# Fitting a minibinder to sarcosine oxidase subunit gamma

An arginine on one of the target's strands offers a binder both a long side chain to lie against and a positive charge to pair with. The target is sarcosine oxidase subunit gamma from Hyphomicrobiales, possibly one domain of it, and the binder is a 64-residue miniprotein.

Target sequence: MADPMTTASAAPRALEALAGHYAAGPGVSLVPIPARTHVSLRAHPDAVSAVAAALGLSLPDQPKTSVVAEGMAALWLGPEDWLLVGGPPASQLIAAVEASGTALHSAVDVTDRYVGIRIEGPAAEAVLSSNCPQDLRPQTFPVGAVSRSVLAKAEIVIWRPSESEFEILCVRSFADYVWGLLTEAAHFPAV

Starting binder: MEYFELTFEEKLEMVESGDPEKVPRAMLALDIQTNVNNPEDGKRYEEVYKEFYEKGLGFVDLEP

Structure prediction before any mutation:
């Protein structure tokens, strides 16, 4: 269906932020990411090995990098701070981490706190850059790169899982604002 | 003043203060400004994080 690139008429109620949204412009598509696990993970360096073993996923130890395995990713968000994305339900990941035998960690289910948007295509970088001050060129923000950032007034997480694809996360209360900025950028500046 | 106009010294001072409103802003500004492929940026990034850890701020929630 050839929709106008607006979320207002299809906006979900308070419980379903971007359900049913889709937007496209020349060289770019914007797709809400289906519900998936989000776990906020904190761990002291002394606990990292035990936590990683319990999760079956290495935790990235270099700033602004990610590790992906079997449909789950760990995004480095800061010192001792990762976001786990995808994979098993949050309760299963949390139980695994708690069974690791270390007390120097915190794992919190934030599945419903964040809304994800996939921005895909040769114009994806340009669409993001119109409201984001981050340098998103591949030489500065390569595949696998992660950063906390902003889209105009909204704080976001940016992840580049592949060359022509970005994922962004924002808190649910900013979902309509972020979607509107992205659809406006996709509609005319680059297209 | 916004995240993008903070100098390295200002970010370091904000982290050193331990102020729960300043520290998250400094860390966000650092993330926005850092090119991980630039060695000079990498050294500054490590220096701010060293102060972050030395102040015992490792569990500071950087999310609003």
């Amino acid at each position: 269906m050839a929709d106008p690139m607006t979320t207002a008429s299809a906006a979900p109620r308070a419980l379903e932020a971007l359900a049913g949204h889709y937007a496209a412009g020349p060289g770019v598509s914007l797709v809400p990411i289906p519900a998936r696990t989000h776990v906020s993970l904190r761990a002291h360096p002394d606990a990292v090995s035990a936590v990683a073993a319990a999760l079956g996923l290495s935790l990235p130890d270099q700033p602004k990098t990610s590790v992906v395995a079997e449909g789950m990713a760990a995004l480095w968000l800061g010192p001792e701070d990762w976001l786990l994305v995808g994979g098993p339900p949050a309760s299963q990941l949390i139980a695994a981490v708690e069974a690791s035998g270390t007390a120097l960690h915190s794992a919190v289910d934030v599945t419903d706190r964040y809304v994800g948007i996939r921005i895909e295509g040769p114009a994806a970088e340009a669409v993001l850059s119109s409201n984001c001050p981050q340098d998103l060129r591949p030489q500065t923000f390569p595949v696998g790169a992660v950063s906390r950032s902003v889209l105009a007034k909204a704080e976001i997480v940016i992840w580049r899982p592949s060359e022509s694809e970005f994922e962004i996360l924002c808190v649910r209360s900013f979902a309509d604002y972020v979607w509107g900025l992205l659809t406006e950028a996709a509609h005319f500046p680059a297209v | 003043m916004e995240y993008f106009e903070l100098t390295f010294e200002e970010k370091l001072e904000m982290v050193e203060s331990g102020d729960p409103e300043k520290v998250p802003r400094a860390m966000l500004a650092l993330d926005i400004q850092t090119n991980v492929n630039n060695p000079e940026d990498g050294k500054r990034y490590e220096e701010v994080y060293k102060e972050f850890y030395e102040k015992g701020l490792g569990f500071v929630d950087l999310e609003p």

That arginine is Arg148. The target site also includes strand residues such as Trp76, Val150 and Glu155, and loops carrying Lys64, Pro79 and Pro133. All structures and outcomes here are computed, not measured. Each mutant of the binder is compared with the parent sequence, meaning the best design so far.

## 1. D31Y/Y53H

What happens when Asp31 in helix 2 becomes tyrosine and Tyr53 in helix 3 becomes histidine?

Prediction: Computed binding goes down. In the parent, Asp31 makes backbone hydrogen bonds to target Lys64, Gln134 and Ser147 and lies against Arg148, while binder Tyr53 covers target Pro79 and Glu80. The mutant cannot be placed reliably. Losing a negative charge beside an arginine may hurt, but either mutation could be responsible.

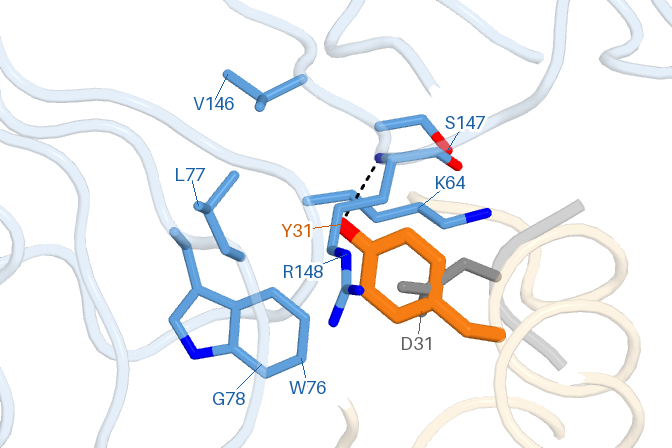
D31Y, with the old side chain gray, the new one orange, and target residues including Lys64, Ser147 and Arg148 blue. The close-ups each come from a single predicted structure, whose polar contacts are dashed; some don't hold up in repeat predictions, and the text doesn't count them.

## 2. N37D/V60L

How does the binder fare with aspartate for Asn37 and leucine for Val60, both in loops?

Prediction: It underperforms badly in silico. Asn37 hydrogen-bonds to the backbone of target Gln139, whereas Val60 only grazes target Arg42. No dependable pose emerges for the mutant. Aspartate lacks asparagine's hydrogen-bond donor, a plausible cause, though the leucine cannot be excluded.

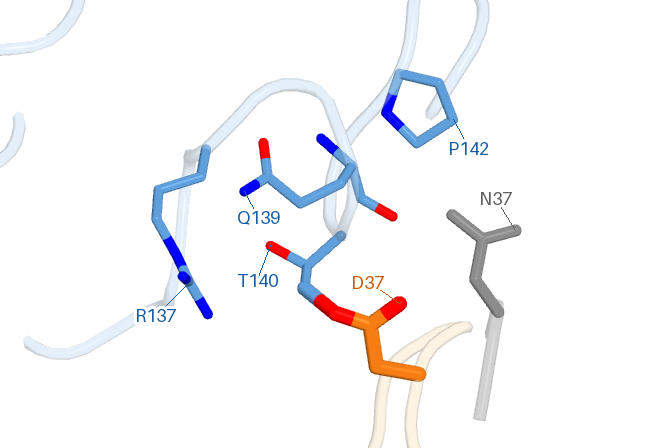
N37D near target Gln139, Thr140 and Pro142.

## 3. N35L

Does leucine suit the loop position held by Asn35?

Prediction: N35L is strongly disfavored by the calculation. Asn35 rests against target Thr140, and with leucine the binder's placement becomes uncertain. The two side chains are similar in size, which suggests that the polar amide, or the loop shape asparagine allows, is what matters.

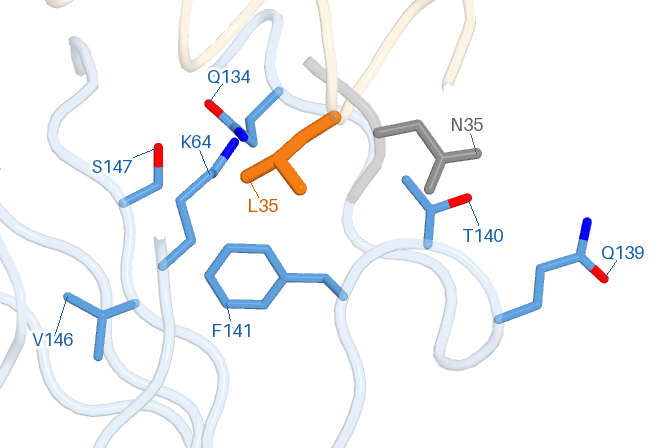
N35L laid onto the parent's pose, with target Gln134, Gln139 and Thr140.

## 4. P24R

What does arginine do in place of Pro24 in helix 2?

Prediction: The modelled interface improves, and P24R joins the parent sequence. Proline has no consistent contact with the target, but arginine forms a salt bridge with target Glu155. Its reach and positive charge probably explain the gain, although removing a proline may also affect the helix.

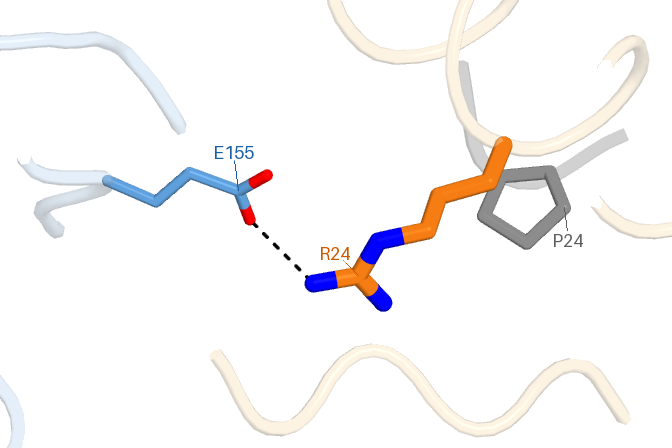
P24R beside target Glu155.

## 5. F4Q/I32F

What if loop residue Phe4 becomes glutamine while Ile32 in helix 2 becomes phenylalanine?

Prediction: The mutant is predicted to bind much more weakly. Both original residues touch target Pro133, and Ile32 also fits against target Gln134, Ser149 and Val150. The new complex is too uncertain to interpret. A ring might crowd the space isoleucine fills, but that cannot be separated from the loss of Phe4.

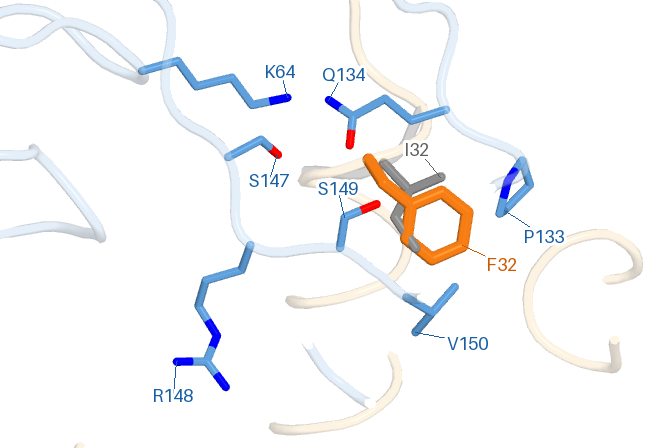
I32F among target Pro133, Gln134, Ser149 and Val150.

## 6. Y45D

How does aspartate compare with Tyr45 in helix 3?

Prediction: Computed binding drops steeply with Y45D. Tyrosine leans on target Pro63, and the mutant has no trustworthy pose. Aromatic rings sit well against proline, so a short, charged side chain probably gives up useful nonpolar contact while being costly to shield from water.

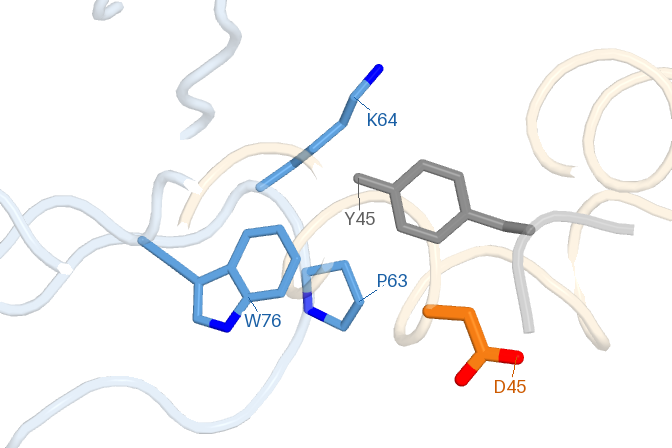
Y45D overlaid on the parent's pose, near target Pro63, Lys64 and Trp76.

## 7. M27Q/N35S

What follows from glutamine at Met27 in helix 2, together with serine at Asn35?

Prediction: The modelled interface deteriorates sharply. Met27 has no regular partner on the target, Asn35 meets target Thr140, and the mutant's binding mode is unresolved. Given the N35L result, suspicion falls on the serine, although M27Q may contribute.

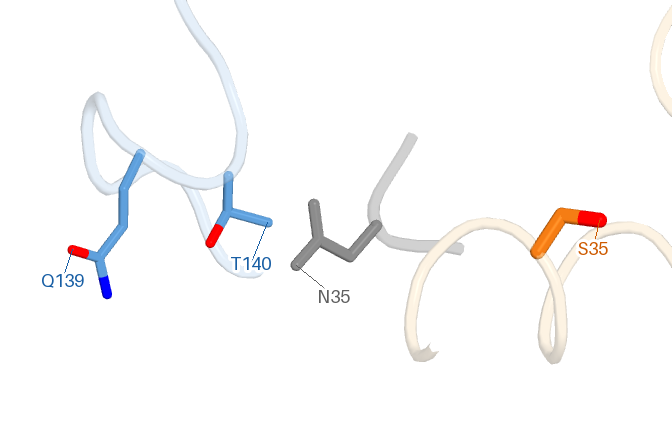
N35S set on the parent's pose, beside target Gln139 and Thr140.

## 8. I32L

Does it matter if Ile32 becomes its isomer, leucine?

Prediction: I32L underperforms in silico. Leucine keeps contact with target Pro133, Gln134 and Ser149 but loses Val150. The pose shifts, and binder Phe59 comes away from target Arg42. Since size and hydrophobicity hardly change, this patch appears sensitive to shape, a reading also consistent with the earlier phenylalanine mutant.

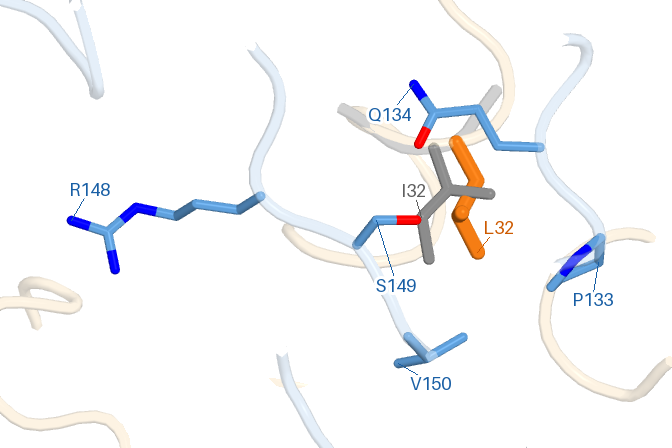
I32L with target Pro133, Gln134, Ser149 and Val150.

## 9. E63S

What is the effect of serine in place of Glu63, in the binder's C-terminal loop?

Prediction: E63S is predicted to bind far more tightly and is carried forward. Glutamate forms a salt bridge with target Arg113, while serine merely brushes target Arg113, Tyr114, Arg148 and Glu155.

Elsewhere, binder Asp31 gains contact with target Arg148, binder Tyr53 hydrogen-bonds to the backbone of target Pro79, and the backbone of binder Gly58 bonds to target Arg42. Asp31 loses its bond to target Gln134, and binder Phe59 its contact with target Arg42. These exchanges do not clearly explain so large a gain. Perhaps a small, neutral residue lets the tail settle or avoids repulsion from target Glu155.

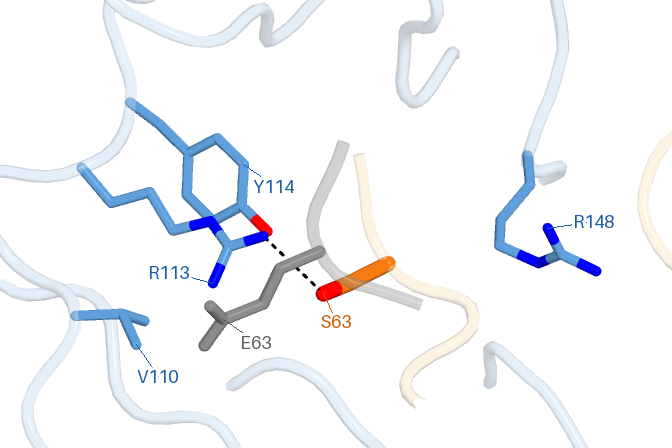
E63S near target Arg113, Tyr114 and Arg148.

## 10. L28F

How does phenylalanine serve in place of Leu28 in helix 2?

Prediction: The calculation disfavors L28F. Leucine lies across target Arg148, Ser149, Val150 and Glu155, and the ring keeps all but Val150. Binder Tyr45 gains contact with target Lys64, but binder Leu62 and Pro64 lose backbone hydrogen bonds to target Arg148 and Tyr114, respectively. The added bulk may displace the tail.

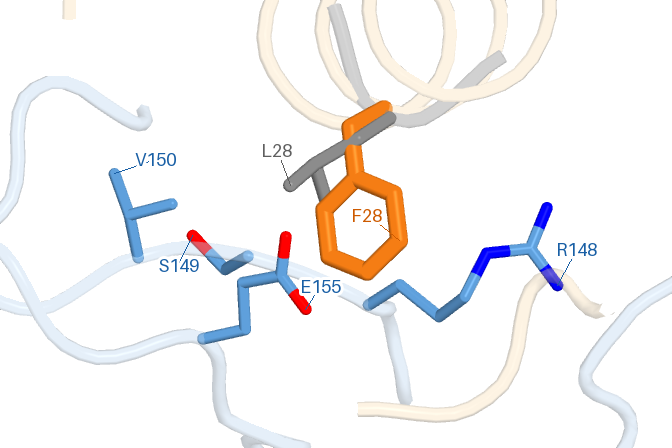
L28F against target Arg148, Ser149, Val150 and Glu155.

## 11. N35Y

What about tyrosine, aromatic but with a polar tip, at Asn35?

Prediction: N35Y sends computed binding far down. The parent's contact with target Thr140 gives way to an ill-defined complex. With leucine, serine (in a double mutant) and tyrosine all disfavored, the loop seems to need asparagine's particular geometry more than polarity or bulk alone.

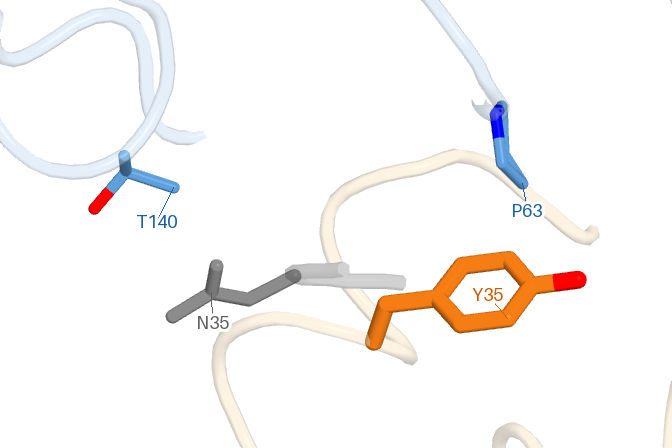
N35Y superimposed on the parent's pose, with target Pro63 and Thr140.

## 12. R24G/D31L

How does helix 2 respond to glycine at Arg24 and leucine at Asp31?

Prediction: Much weaker binding is expected. In the parent, Arg24 forms a salt bridge with target Glu155, and Asp31 forms one with target Arg148 alongside a backbone hydrogen bond to Lys64. The mutant cannot be positioned with confidence. Neither replacement can pair charges, and glycine may loosen the helix, but their separate costs are unknown.

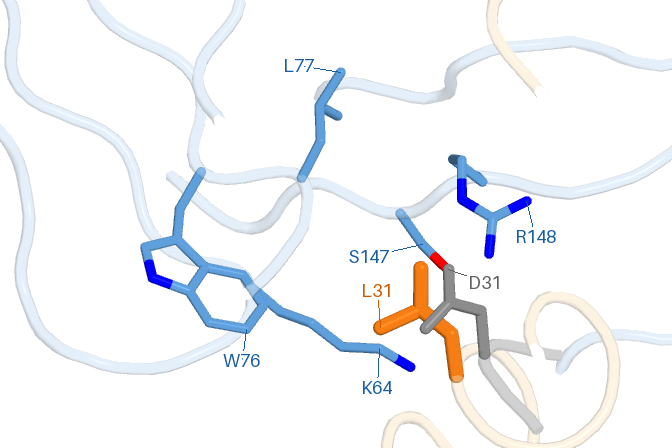
D31L laid onto the parent's pose, near target Lys64, Ser147 and Arg148.

## 13. D31I/D61N

What comes of replacing Asp31 with isoleucine and loop residue Asp61 with asparagine?

Prediction: This pair is heavily disfavored by the calculation. Asp31 pairs with target Arg148, while Asp61 only skims target Arg42 and Arg113. The mutant yields no reliable contacts. Every mutant lacking Asp31 has lost ground, which points to its charge, although each carries a second mutation.

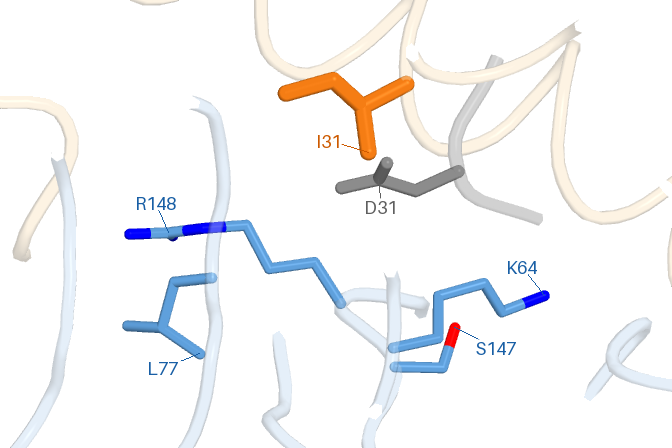
D31I with target Lys64, Leu77, Ser147 and Arg148.

## 14. F4E/Y49W

What happens with glutamate at Phe4 and tryptophan at Tyr49 in helix 3?

Prediction: The mutant outperforms in silico, and both mutations enter the parent sequence. Glu4 gives up phenylalanine's contact with target Pro133, while Trp49 keeps tyrosine's contact with target Pro79 and extends to Gly78.

Binder Tyr3 now reaches target Pro133, binder Met1 meets target Glu155, and binder Asp31 regains its bond to target Gln134. Hydrogen bonds from binder Asn37, Tyr53 and Pro64 to target Gln139, Pro79 and Tyr114, respectively, disappear. The broader ring may suit the glycine-proline surface while Tyr3 stands in for Phe4, but neither mutation can be credited alone.

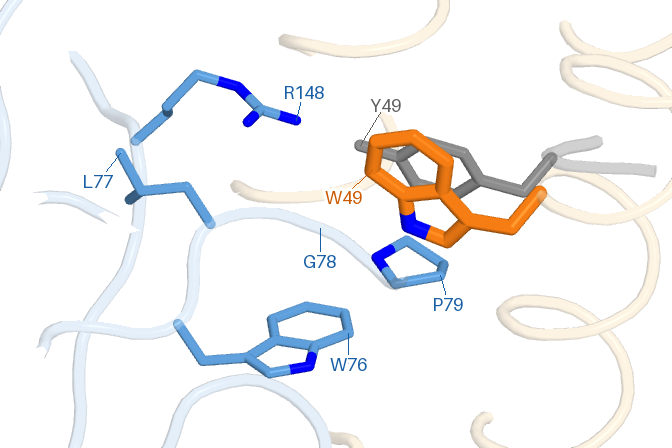
Y49W beside target Trp76, Gly78 and Pro79.

## 15. K22L/E46Q

What do leucine at Lys22 in helix 2 and glutamine at Glu46 in helix 3 do?

Prediction: Computed binding is essentially unchanged, so the parent sequence stays. Neither position engages the target steadily before or after, which probably explains why removing these charges matters little.

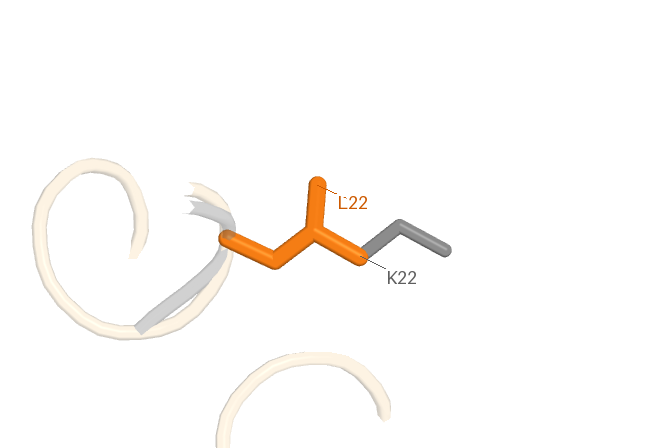
K22L, with no target residue close enough to draw.

## 16. Y3N/M27W

How does the binder fare with asparagine at loop residue Tyr3 and tryptophan at Met27?

Prediction: The modelled interface deteriorates greatly. Tyr3 covers target Pro133 and Val150, and asparagine holds neither. Met27 only grazes target Arg148, whereas tryptophan settles against target Pro79. Binder Met1, Leu28 and Asp31 also lose packing against target Glu155, Val150 and Lys64, respectively. The missing tyrosine may be the cause, or the tryptophan may nudge helix 2 out of place.

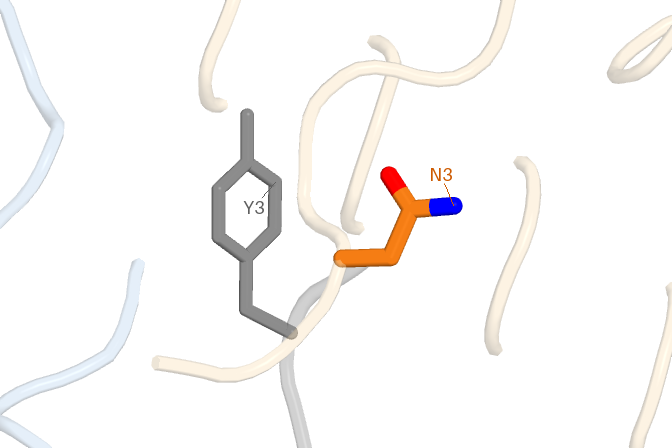
Y3N, with the old binder laid onto the new pose and no target residue near enough to draw.

## What this target wants

The best design overall is mutant 14, which carries F4E/P24R/Y49W/E63S and is predicted to bind far more tightly than the start, with a confidently modelled interface.

Final binder: MEYEELTFEEKLEMVESGDPEKVRRAMLALDIQTNVNNPEDGKRYEEVWKEFYEKGLGFVDLSP

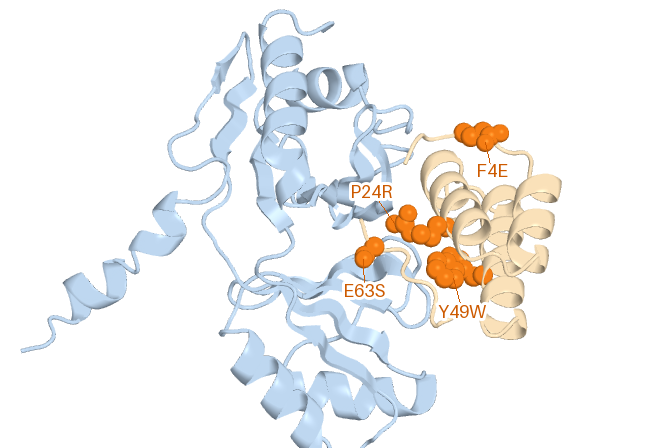
The final complex, with the target pale blue, the binder pale orange and side chains that differ from the start as orange spheres.

The predictions favor a helix 2 that matches both charge and shape. Binder Arg24 supplies a positive charge for target Glu155, and binder Asp31 a negative one for target Arg148. Binder Leu28 and Ile32 provide branched, nonpolar surfaces for target Ser149 and Val150. In the following loop, binder position 35 prefers asparagine, beside target Thr140.

Around this core, the favored design sets aromatic rings against the target's prolines: binder Tyr3 on Pro133, Tyr45 on Pro63, and Trp49 and Tyr53 on Pro79. At binder position 63, a small, neutral serine is favored over glutamate, and in the final model it hydrogen-bonds to target Arg113.

The calculations argue against extra bulk at binder position 28, altered branching at 32, replacing Asn35, and aspartate at 45. On the less direct evidence of double mutants, they also advise against giving up the charge of Asp31 or the ring of Tyr3.